Designing a minibinder against the flagellar protein FliT

The starting design is an 86-residue helical minibinder that lays its third and fourth helices against the flagellar protein FliT from Methylobacter.

Target sequence: MSLSIQQNKLAEIIDFTDKMLGYANAGDWESVDALQRIRDGVITDLFSDSVIVEADFLAEQIRHILKVDKEIMALGWLYRNDLQEQLRKIQQGKSAVKAYSAL

Starting binder sequence: MEEIVEELIEVIDEMIEELEEAGEEEIVEVLEQLKEQVEEEVEEGEFSPESLASLKEIIAPIALEYLEQGKISPDLGLRVLKAVLQ

The predicted pose of the binder on its target:
């Protein structure tokens, strides 16, 4: 695998990661999951051969990928937490109505 | 999670090997202690999802710093990325 091919695959991984953040911000977690599978495939392809990309450039690209991925994970946590809060509010409202109705 | 922990332990071992060759004795000692603690937690059944997240938060910055310095290989750097993204 040539240097230019490896650089292009790194660029693809970054592009997928940036797109995943865009979908996460839009609440489209199905698209996030789909892109994650494609990104995993490109990472596996890149890993299948000796990496000849310069170390400082690679470190910079990996740092970007991990930073954005952490933001995606934080958004996923907020989404899950918001759903749980909405369910708690619905359950609390149902309990209040039930108690009132028993009067 | 057992597969991911095994992968992370292998990554730590590779970091130790390459950093020993680079003469980074202090960080090697840190990584050896980290590995021993992880292995103990796994053996005792105390390795949690929180432990996994903490391990990733510790390993990634170390690997990136030494990758940038040329003290670990690009191949190992990519292995770190793959392992942390899981």
């Amino acid at each position: 695998m040539s240097l230019s091919i490896q650089q292009n695959k790194l660029a693809e991984i970054i592009d997928f990661t940036d797109k995943m953040l865009g979908y996460a911000n839009a609440g489209d977690w199905e698209s996030v999951d789909a892109l994650q599978r494609i990104r995993d495939g490109v990472i596996t392809d890149l890993f299948s051969d000796s990496v000849i990309v310069e170390a400082d450039f690679l470190a910079e690209q990996i740092r970007h990928i991990l930073k954005v991925d952490k933001e995606i994970m934080a958004l996923g946590w907020l989404y899950r937490n918001d759903l749980q809060e909405q369910l708690r509010k619905i359950q609390q409202g149902k309990s209040a109505v039930k108690a009132y109705s028993a009067l | 999670m057992e597969e991911i922990v095994e992968e992370l332990i292998e990554v730590i071992d590779e970091m130790i090997e390459e950093l020993e060759e680079a003469g980074e004795e202090e960080i090697v000692e840190v990584l050896e202690q980290l590995k021993e603690q992880v292995e103990e937690e796994v053996e005792e059944g105390e390795f949690s999802p929180e432990s996994l997240a903490s391990l990733k938060e510790i390993i990634a910055p170390i690997a990136l710093e030494y990758l940038e310095q040329g003290k670990i290989s690009p191949d190992l750097g990519l292995r770190v990325l793959k392992a942390v993204l899981q």

The binder's L64, L67, L78, L81 and L85 cover a largely nonpolar target surface that includes F47, L58, I62, I65 and L66. Binder E57 and E68 form salt bridges with target K70 and R63, while the start of helix 4 meets the target loop around V51. All structures and effects on binding described here are computed predictions, not laboratory measurements. Each trial alters the parent sequence, meaning the best design so far, and is compared with it.

Trial 1. Binder L81, on helix 4, rests against target I62, I65 and L66. What does L81→F do?

Prediction: The replacement is very harmful. The ring keeps those partners and reaches target I43, but binder L85 loses touch with target I65. The extra bulk may disturb the neighbouring fit.

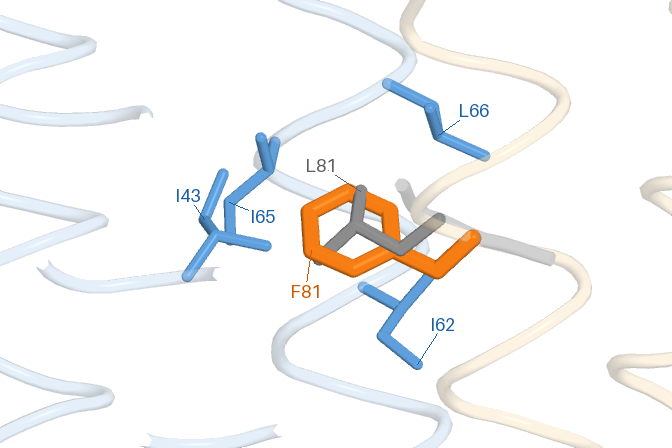
L81→F beside target I43, I62, I65 and L66, with the old side chain gray, the new one orange and target residues blue. These views use one predicted model apiece and draw its polar contacts as dashes; some don't hold up in repeat predictions, and the text doesn't count them.

Trial 2. Binder V30, on helix 2, has no lasting target contact, while L64, on helix 3, meets target A59, I62 and R63. How do V30→A and L64→A fare together?

Prediction: The pair is expected to do great harm. A64 retains only target R63, the binder shifts, and its L81 and L85 lose target L66. The salt bridge to target K70 also goes. Lost nonpolar bulk at position 64 is a likely cause, though A30 could affect the binder's own fold.

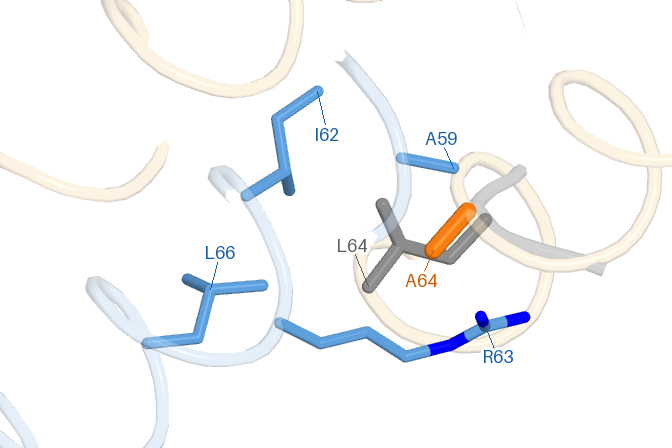
L64→A with target A59, I62, R63 and L66.

Trial 3. Near the end of helix 4, binder L85 sits among target R39, I65, L66 and D69. What follows from L85→F?

Prediction: This is very harmful, and the binder can no longer be placed reliably on the target. A broad, rigid ring probably fits poorly in the space that leucine fills.

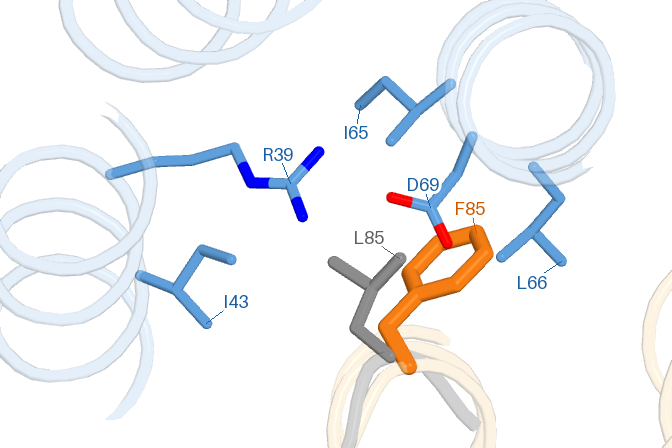
L85→F overlaid on the parent's pose, with target R39, I65, L66 and D69.

Trial 4. On helix 4, binder L78 touches target L46, F47 and V51, and binder R79 also lies against F47. What is the effect of L78→V with R79→K?

Prediction: Together they are helpful, and both enter the parent sequence. V78 keeps the earlier partners and adds target L58, while K79 stays against F47. The smaller side chains may settle more snugly while preserving nonpolar character at 78 and positive charge at 79. Neither can be credited alone.

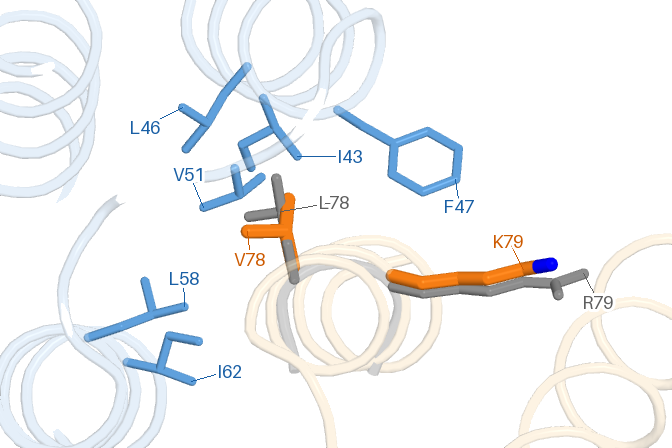
L78→V and R79→K with target L46, F47, V51 and L58.

Trial 5. Binder L85 lies against target I65 and L66, flanked by R39 and D69. How does the design respond to L85→W?

Prediction: Tryptophan is expected to be very harmful, leaving no dependable binding arrangement. As with phenylalanine, the aromatic side chain seems too bulky for this site.

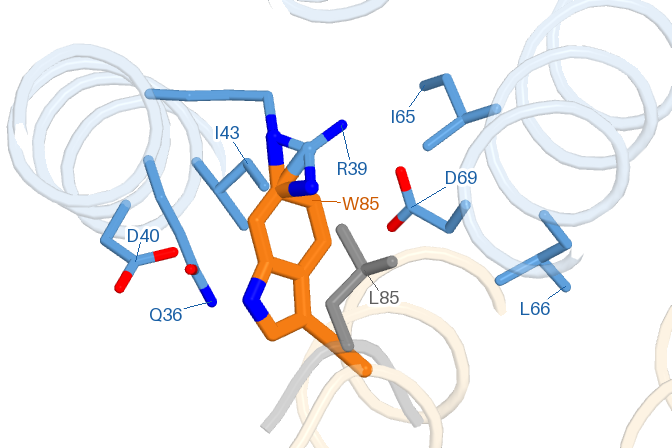
L85→W with target Q36, R39, I65, L66 and D69.

Trial 6. Early in helix 4, binder D75 touches target V51 and hydrogen bonds to its backbone. What happens with D75→N?

Prediction: The replacement is helpful and joins the parent sequence. N75 hydrogen bonds to the backbone of target F47 and D49 as well as V51. Elsewhere, binder K82 gains a salt bridge with target D40 and binder L81 reaches target I43, though binder V78 loses V51. Unlike a charged aspartate, the asparagine side chain can donate hydrogen bonds, which probably suits the loop's backbone carbonyls.

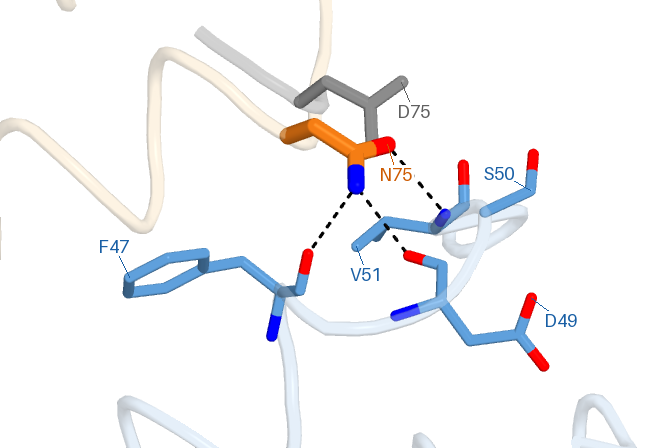
D75→N with target F47, D49, S50 and V51.

Trial 7. Binder P61, in helix 3, makes no persistent contact with the target. Does P61→D matter?

Prediction: It is harmless but brings no clear gain, so the parent sequence keeps proline. D61 likewise finds no target partner, which may be why the added charge is tolerated.

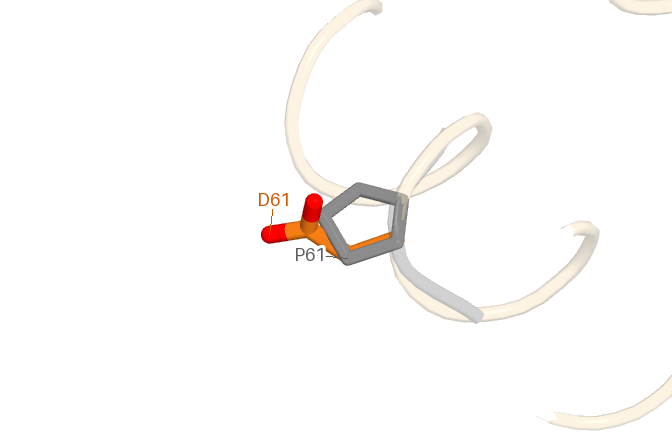
P61→D, with no target residue near enough to draw.

Trial 8. Besides touching target R39, I65, L66 and D69, binder L85 now makes a backbone hydrogen bond to target Q36. What comes of L85→M?

Prediction: The effect is strongly harmful. M85 touches R39, I65, L66 and D69 too, but the Q36 bond disappears and binder L81 loses target I43. These modest changes hardly explain so large an effect, though leucine's branched shape may seat the helix end better than flexible methionine.

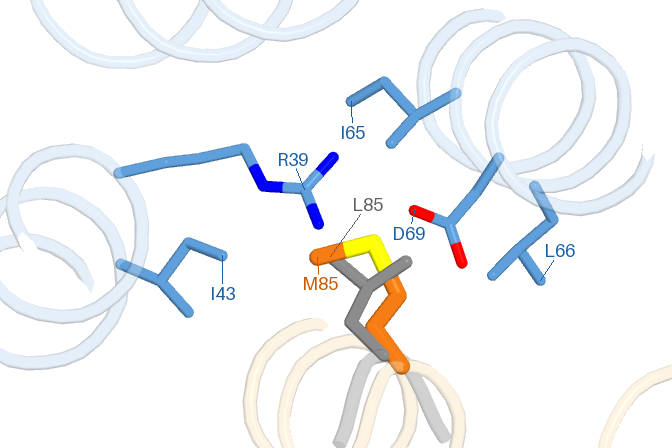
L85→M with target R39, I43, I65, L66 and D69.

Trial 9. Binder K79 leans on target F47, and binder L85 occupies the site between target R39, I65, L66 and D69. What do K79→P and L85→D do together?

Prediction: They are very harmful, and no convincing complex emerges. Proline may break the regular backbone bonding of helix 4, while aspartate would bring negative charge close to nonpolar residues and target D69. Either could be responsible.

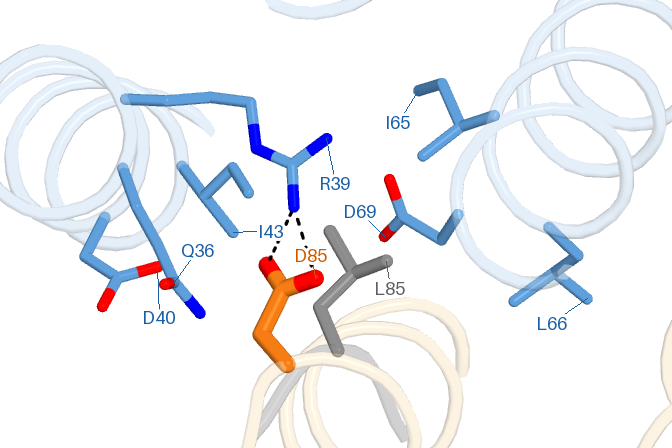
L85→D with target Q36, R39, I65, L66 and D69.

Trial 10. Binder L64 contacts target A59, I62 and R63, while binder N75 bonds to the backbone of target F47, D49 and V51. How does L64→D with N75→F turn out?

Prediction: Severe harm is expected, with the binder's position left uncertain. Burying aspartate on a nonpolar patch is probably costly, and phenylalanine lacks the amide that bonds to the loop. Their shares cannot be separated.

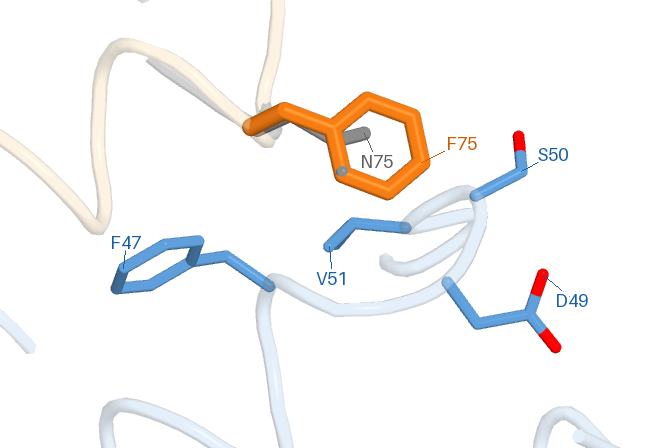
N75→F overlaid on the parent's pose, with target F47, D49, S50 and V51.

Trial 11. Binder E57, on helix 3, pairs with target K70, and binder N75 bonds to the target backbone in and beside the loop. What results from E57→R and N75→A?

Prediction: The combination is very harmful. R57 has no stable partner, and A75 touches target V51 without hydrogen bonding. The salt bridge to target D40 and the bond to target Q36 vanish too. Losing polar links on both helices plausibly explains the decline, but neither replacement is tested alone.

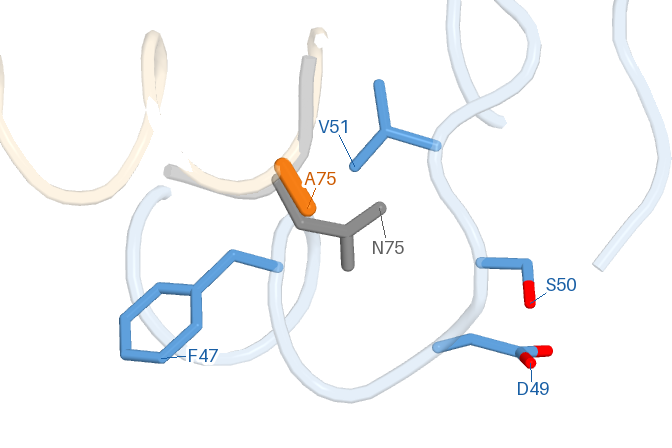
N75→A with target F47, D49, S50 and V51.

Trial 12. On helix 4, binder K82 forms a salt bridge with target D40 and lies along I43 and F47. What does K82→L change?

Prediction: The replacement is harmless, leaving the design about level, and is not carried forward. L82 touches the same residues without the salt bridge. Nonpolar contact may therefore serve as well as the charge pairing here.

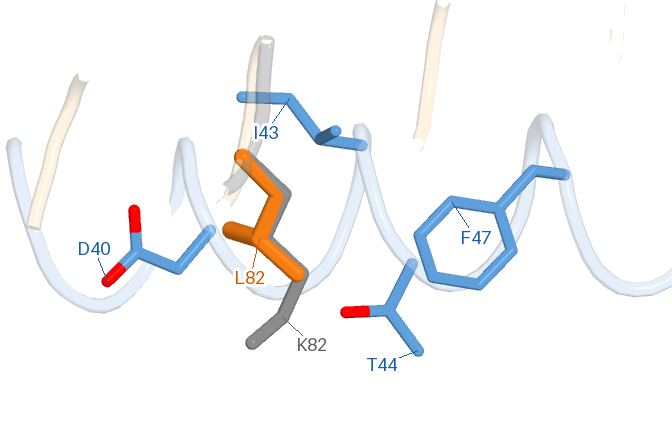
K82→L with target D40, I43, T44 and F47.

Trial 13. Binder L81 meets target I43, I62, I65 and L66, while binder L85 meets target Q36, R39, I65, L66 and D69. What about L81→W with L85→E?

Prediction: This pair is highly harmful. W81 reaches target I13 and F47 but loses L66. E85 forms a salt bridge with target R39, yet gives up I65 and Q36 and sits near the negative D69. Crowding and charge repulsion may together outweigh the new contacts.

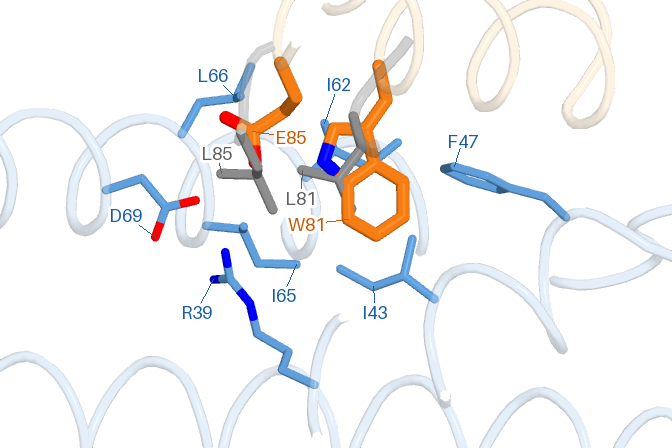
L81→W and L85→E with target R39, I43, F47, I62, I65, L66 and D69.

Trial 14. Binder V38 belongs to helix 2 and has no regular target partner. How does V38→T fare?

Prediction: Threonine is expected to be harmless, with no real advantage, so valine stays. T38 does not engage the target either, and its similar size probably leaves the fold undisturbed.

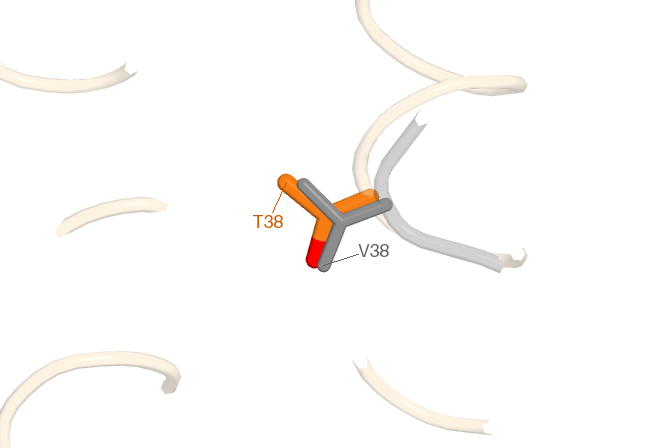
V38→T, with no target residue close enough to show.

Trial 15. On helix 3, binder A60 just grazes target L66, while binder E68 touches target A59 and forms a salt bridge with R63. What follows from A60→T and E68→Y?

Prediction: The two are very harmful together, giving no trustworthy placement of the binder. Tyrosine cannot supply the charge pairing with R63, and threonine may crowd the interface or weaken the helix. The cause remains unresolved.

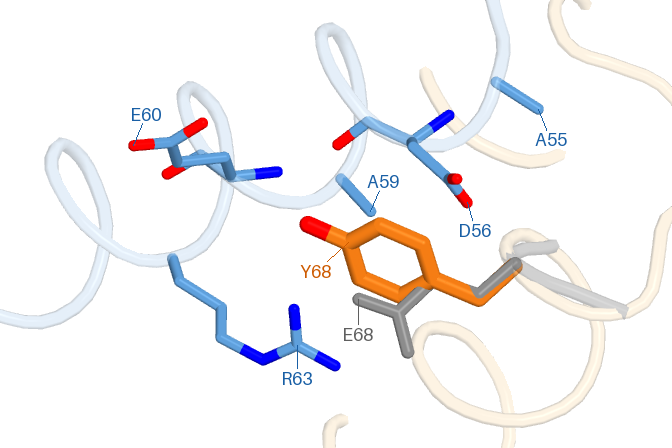
E68→Y overlaid on the parent's pose, with target D56, A59 and R63.

Trial 16. Binder L67, on helix 3, covers target A55, L58 and A59, and its neighbour E68 pairs with target R63. What is the effect of L67→M with E68→N?

Prediction: The outcome is very harmful, and the bound arrangement becomes unclear. Loss of the negative charge at 68 is shared with the previous trial and may contribute, but a poorer fit at 67 could also matter.

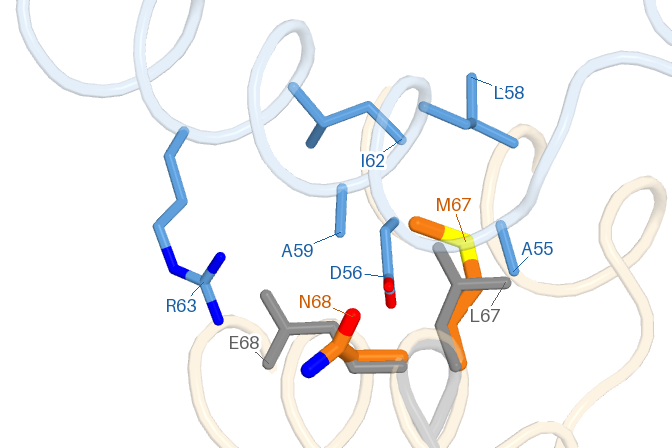
L67→M and E68→N overlaid on the parent's pose, with target A55, L58, A59 and R63.

The best design overall carries D75→N, L78→V and R79→K. It is predicted to bind far better than the starting design, and its interface is modelled with confidence.

Final binder sequence: MEEIVEELIEVIDEMIEELEEAGEEEIVEVLEQLKEQVEEEVEEGEFSPESLASLKEIIAPIALEYLEQGKISPNLGVKVLKAVLQ

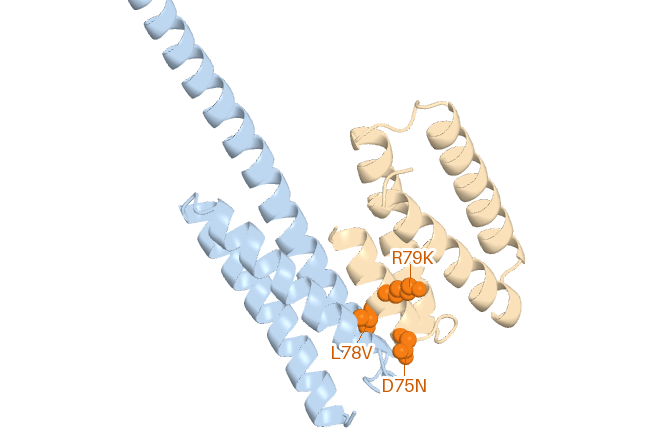
The whole final complex, with the target pale blue, the binder pale orange and the side chains from D75→N, L78→V and R79→K as orange spheres.

For this target, the predictions favor a closely fitted aliphatic face on binder helices 3 and 4, made of L64, L67, V78, L81 and L85. The clearest preference is for leucine at 85, over both aromatic rings and methionine, and leucine also beats phenylalanine at 81. Valine at 78 is favored together with lysine at 79, while support for L64 and L67 comes only from paired replacements.

Around that face, the predictions favor asparagine at binder position 75, where a small amide can bond to the backbone of the target loop. Keeping binder E57 and E68 opposite target K70 and R63 looks prudent, although neither is changed alone. Binder position 82 accepts lysine or leucine. The changes to avoid are aromatic bulk at 81 or 85 and, judging from paired replacements, acidic residues at 64 or 85, proline at 79, and side chains at 75 that cannot hydrogen bond.